User: A tyrosine on one helix of my target, an HTH domain protein, sits among side chains from two helices of a 94-residue minibinder.

Target: MDPVDVLRVLGNKYNAEILEATHAPKSAQELSDELDIPIATSYRRIEELSEHDLLKLEGKELSDEGRRTKVYRRQVDEISVQFGVNETTVETKERTEAKNALVDVWSDLGADSSE

Starting binder: PTFMELVVKVADAFLNKDYKKAAKLTEKAEKKVGDSQDYYNMVQVLRELVKLGIEYDDMDNPEIKEAMKDFKKMFIFVFGGEDLDEALAALRAQ

How should I read the effects of mutating this binder?

Expert: However plausible they seem, the structures and binding effects are all computed, not measured.

User: Would the M74V variant lose grip on the target?

Expert: Yes, its predicted grip loosens. Met74, on binder helix 4, rests against target Ala40 and Tyr43. With valine, no reliable bound arrangement emerges, perhaps because the shorter, branched side chain cannot fill that space. The starting design stays.

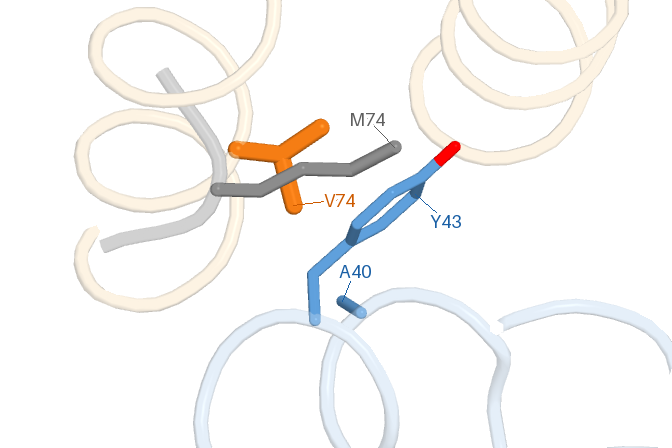
M74V beside target Ala40 and Tyr43, with the old side chain gray, the new one orange and target residues blue. Dashes in these pictures mark polar contacts in a single prediction; the text follows the consensus of the predictions, so the two can differ.

User: Does K73G lose or gain affinity?

Expert: It gains predicted affinity and becomes the best design so far. Lys73 on helix 4 lies against target Arg44, whereas glycine only grazes Arg44 and Glu47. Binder Lys69 now packs against Arg44, and binder Asp70 against target Thr41. Removing a positive charge beside an arginine may let the helix settle closer.

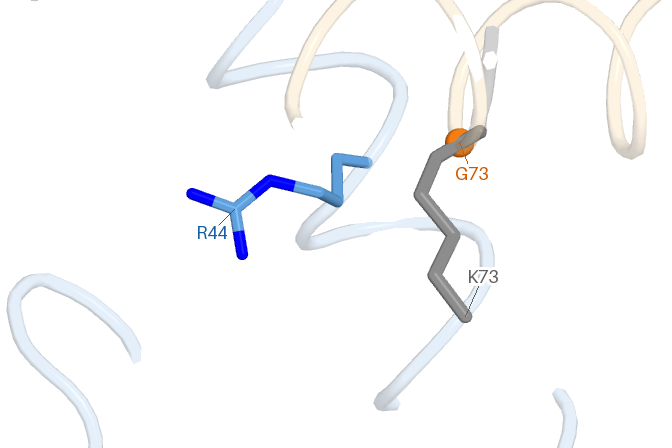
K73G beside target Arg44.

User: Claim: adding D70W makes a better binder. Agree or disagree?

Expert: Disagree; it is predicted to bind far worse. Asp70 on helix 4 touches target Ala40, hydrogen-bonds to Thr41 and forms a salt bridge with Arg44. Tryptophan leaves the binder's placement uncertain, probably because it adds bulk while removing the charge.

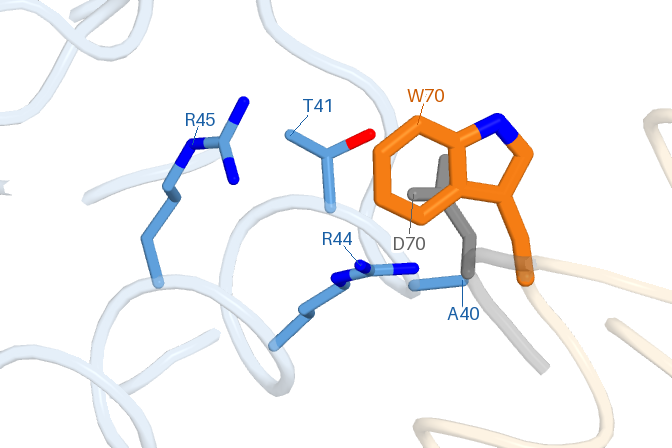
D70W with target Ala40, Thr41, Arg44 and Arg45.

User: Imagine M74V again, now with Gly73 in place. How would affinity compare?

Expert: Computed affinity is far lower than with K73G alone. Methionine's packing against target Ala40 and Tyr43 again gives way to an unreliable model, so Gly73 does not rescue valine.

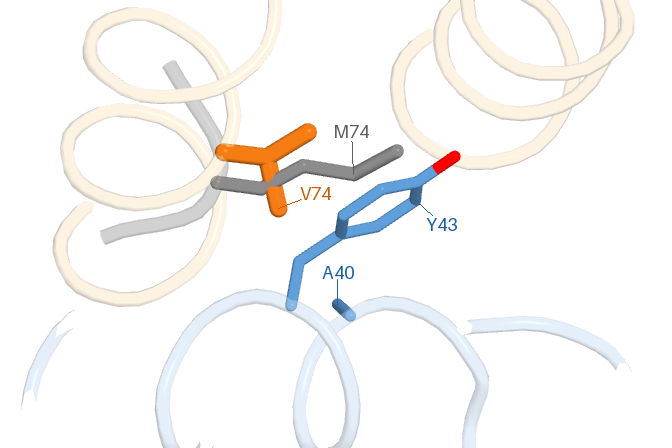
M74V near target Ala40 and Tyr43.

User: Would D38W loosen the binder's hold?

Expert: Yes, the modelled hold is far weaker. Asp38, on binder helix 3, packs against target Tyr43 and hydrogen-bonds to it. Tryptophan yields no trustworthy complex, suggesting that a large ring cannot replace a small hydrogen-bond acceptor here.

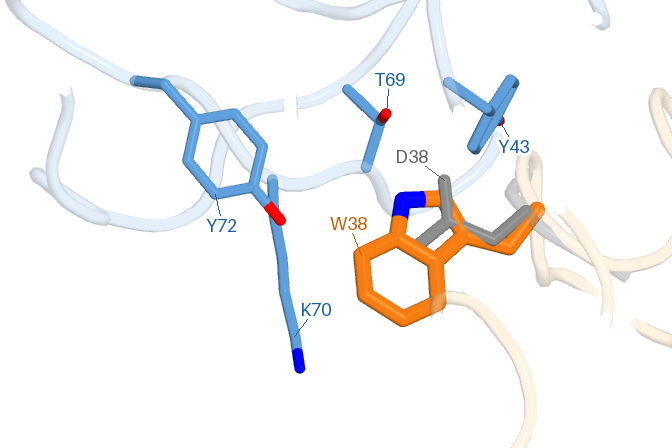
D38W with target Tyr43, Thr69, Lys70 and Tyr72.

User: Tell me whether N41L gains or loses affinity.

Expert: Neither, by prediction, so Asn41 stays. This helix 3 residue touches target Ile39 and Tyr43 and hydrogen-bonds to the tyrosine. Leucine gives up that bond, keeps the packing and reaches target Gln29. Binder Asp38 also pairs with target Lys70, and binder Tyr40 meets target Glu65. The gains may offset the loss.

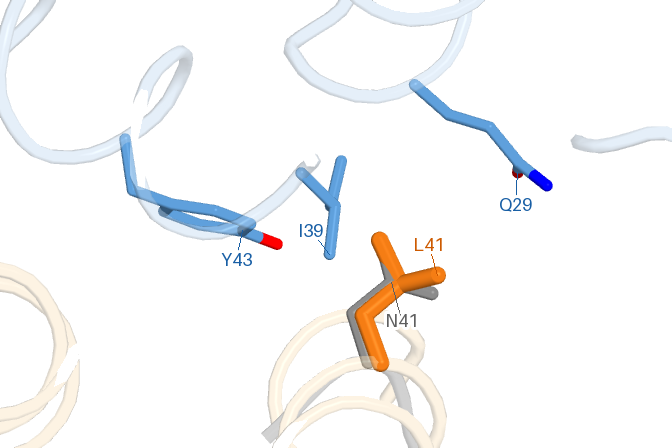
N41L with target Gln29, Ile39 and Tyr43.

User: Claim: D35E beats the best design so far. Do you agree?

Expert: No, expected binding is about equal, and Asp35 stays. This binder loop residue holds target Arg68 through packing, a salt bridge and a hydrogen bond between backbones. Glutamate keeps only the backbone bond, which suggests the side chain adds little.

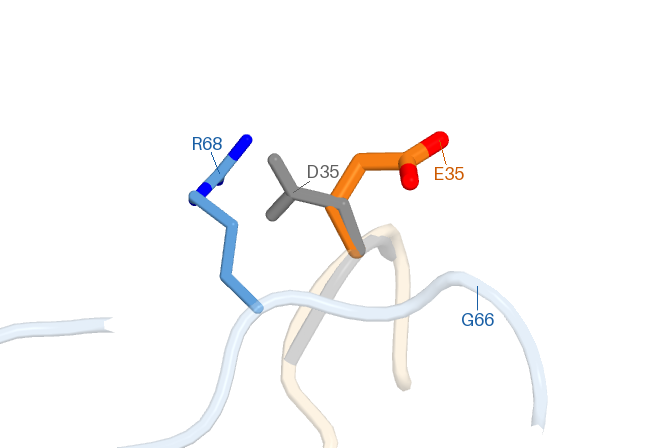
D35E near target Gly66 and Arg68.

User: Suppose the only new mutation is I76K. How does affinity compare?

Expert: Predicted affinity is higher, and I76K joins K73G in the best design so far. Ile76 on helix 4 leans against target Glu47. Lysine preserves that contact and adds salt bridges to target Glu47 and Glu51, so its charge appears to suit this acidic patch.

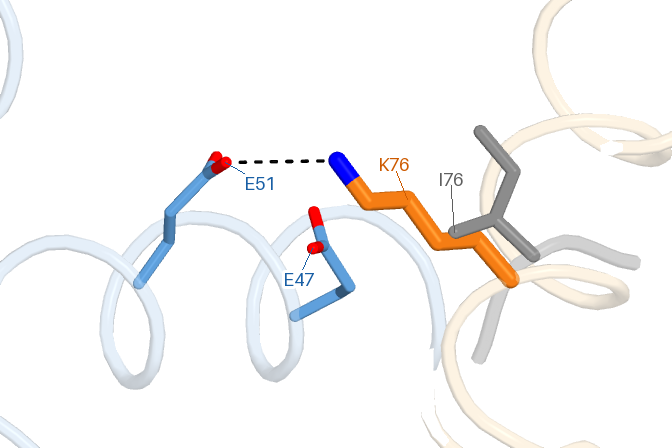
I76K with target Glu47 and Glu51.

User: Would that design lose grip with D70P?

Expert: Yes, its computed grip loosens. Proline still touches target Ala40 but loses aspartate's links to Thr41 and Arg44, and binder Asp38 loses a hydrogen bond to target Thr69. The missing polar contacts are a likely cause, and proline may also strain the helix.

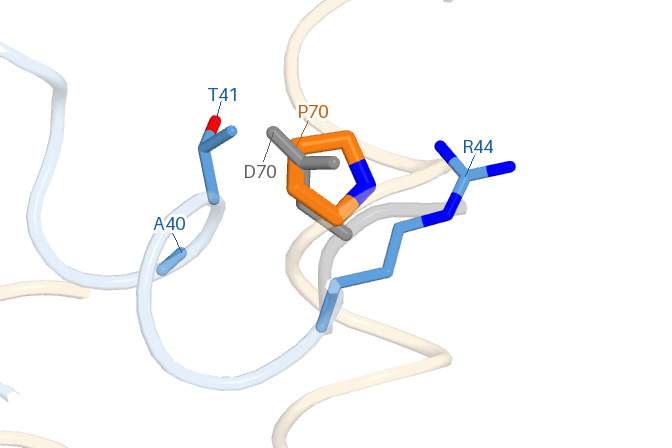
D70P with target Ala40, Thr41 and Arg44.

User: Is D38Q a gain or a loss in affinity?

Expert: A large predicted loss. Binder Asp38 hydrogen-bonds to target Tyr43 and Thr69, while glutamine lies against Tyr43 and Lys70 without either bond. Together with D38W, this suggests the position needs aspartate's short reach, its charge, or both.

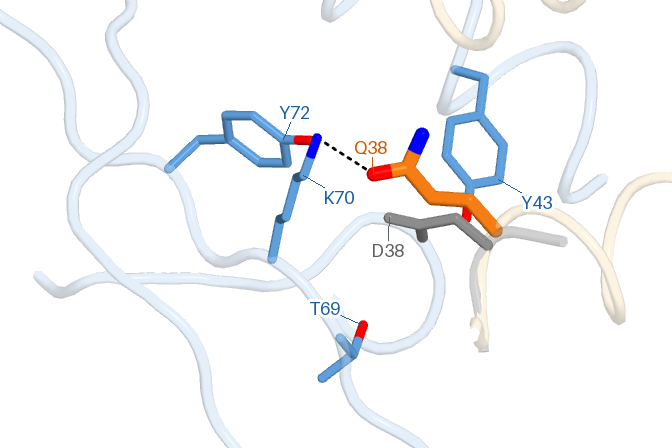
D38Q with target Tyr43, Thr69, Lys70 and Tyr72.

User: Claim: M74I improves binding. Agree or disagree?

Expert: Disagree; modelled binding is far worse. Isoleucine keeps methionine's contact with target Tyr43 but misses Ala40. Elsewhere, binder Val45 leaves Ala40, binder Lys69 leaves target Arg44, and binder Asp70 loses its hydrogen bond to target Thr41. Like valine, isoleucine branches near the backbone, which may keep the helices from seating properly.

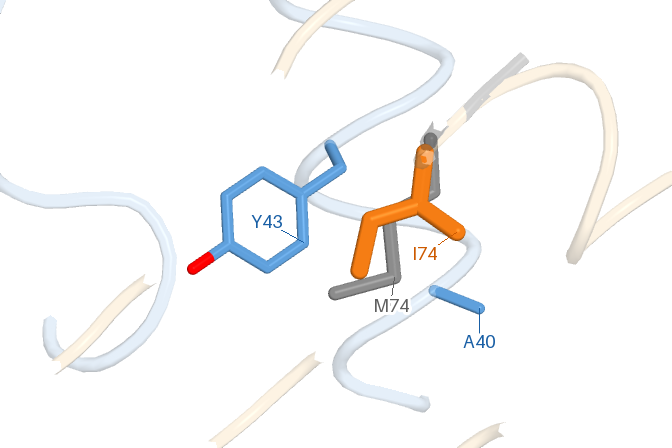
M74I beside target Ala40 and Tyr43.

User: Picture the best design so far with K76E. Where would its affinity stand?

Expert: Lower, by prediction, so Lys76 stays. Lysine's salt bridges to target Glu47 and Glu51 vanish, and glutamate finds no lasting contact, plausibly because like charges repel. Binder Asp38 also loses its bond to target Thr69.

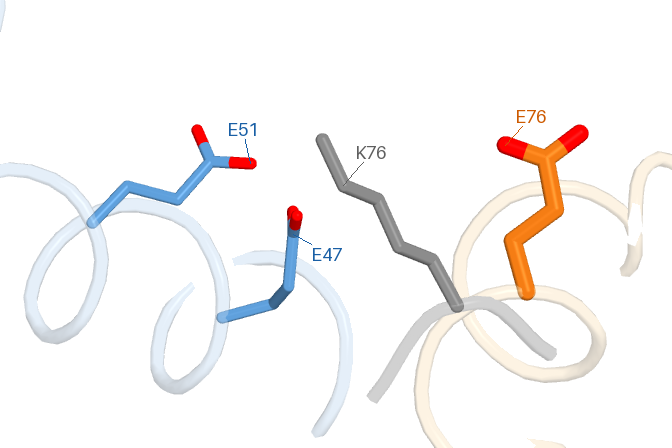
K76E with target Glu47 and Glu51.

User: Would the E66I variant lose grip?

Expert: No, its expected grip is about the same, and the mutation is not kept. Glu66 on helix 4 only brushes target Arg44 in the best design so far, and isoleucine makes no consistent contact, so there seems little to lose.

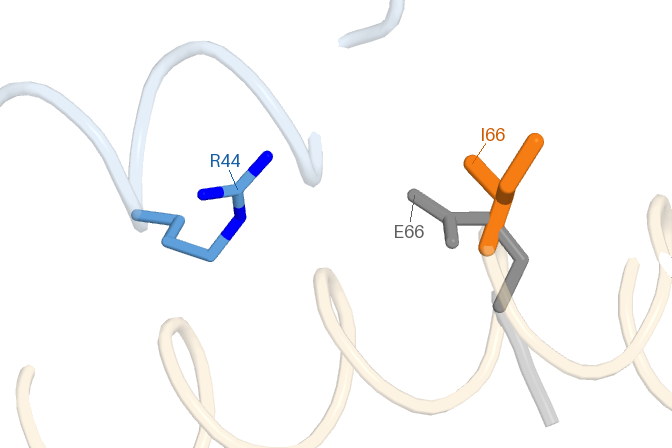
E66I near target Arg44.

User: Does N41W raise or lower affinity?

Expert: Predicted affinity hardly moves, so asparagine remains. Here binder Asn41 hydrogen-bonds to target Gln29 and Tyr43. Tryptophan keeps the Gln29 bond and packs against Gln29, Ile39 and Tyr43, while binder Gln37 loses packing with target Ser63 and binder Asp38 its bond to target Thr69. As with leucine, a larger side chain seems tolerated without benefit.

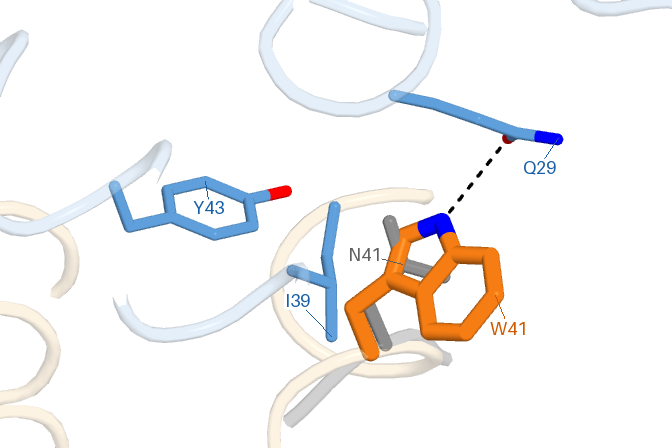
N41W with target Gln29, Ile39 and Tyr43.

User: Claim: the Y40W variant binds better. Agree?

Expert: Disagree; it is computed to be about equal, and Tyr40 stays. Either ring on helix 3 rests against target Arg67. Binder Asp38 trades its bond to target Thr69 for a salt bridge with Lys70, possibly an even exchange.

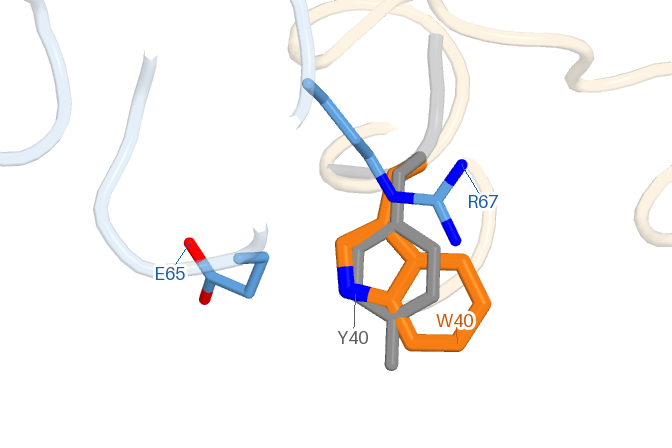
Y40W near target Glu65 and Arg67.

User: Imagine a variant differing from the best design so far only by F77V. How would it compare?

Expert: Its predicted affinity is far higher, and the mutation is kept. Phe77 on helix 4 contacts target Tyr43, Ile46, Glu47 and Tyr72. Valine retains all but Tyr72, and the backbones of binder Val77 and Val78 now hydrogen-bond to target Lys70. Binder Asp38 also gains packing against target Thr69. The smaller side chain may give Lys70 room to reach the binder's backbone.

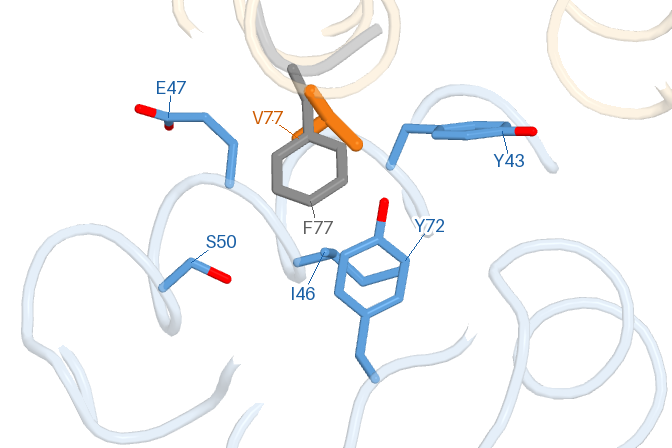
F77V with target Tyr43, Ile46, Glu47, Ser50 and Tyr72.

User: Which design is best overall?

Expert: The one carrying K73G, I76K and F77V, which is predicted to bind far better than the start.

Its sequence: PTFMELVVKVADAFLNKDYKKAAKLTEKAEKKVGDSQDYYNMVQVLRELVKLGIEYDDMDNPEIKEAMKDFKGMFKVVFGGEDLDEALAALRAQ

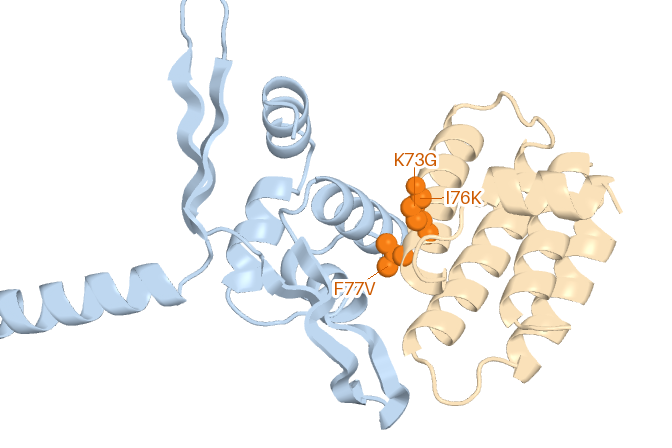
The whole final complex, with the target pale blue, the binder pale orange and the side chains that differ from the start as orange spheres.

User: What does this target want from a binder?

Expert: The predictions favor surrounding target Tyr43 with a flexible methionine at binder position 74, compact hydrophobic side chains at 77 and 78, and a hydrogen-bonding aspartate at 38. They also favor matched charges: binder Asp70 facing target Thr41 and Arg44, Lys76 facing the acidic patch around target Glu47, and glycine over lysine at binder position 73.

Binder Asp35 and Gln37 pair with the backbone of target Arg68, and binder positions 35, 40, 41 and 66 tolerate the replacements tried. The predictions argue against valine or isoleucine at 74, glutamine or tryptophan at 38, proline or tryptophan at 70, a negative charge at 76 and a bulky phenylalanine at 77.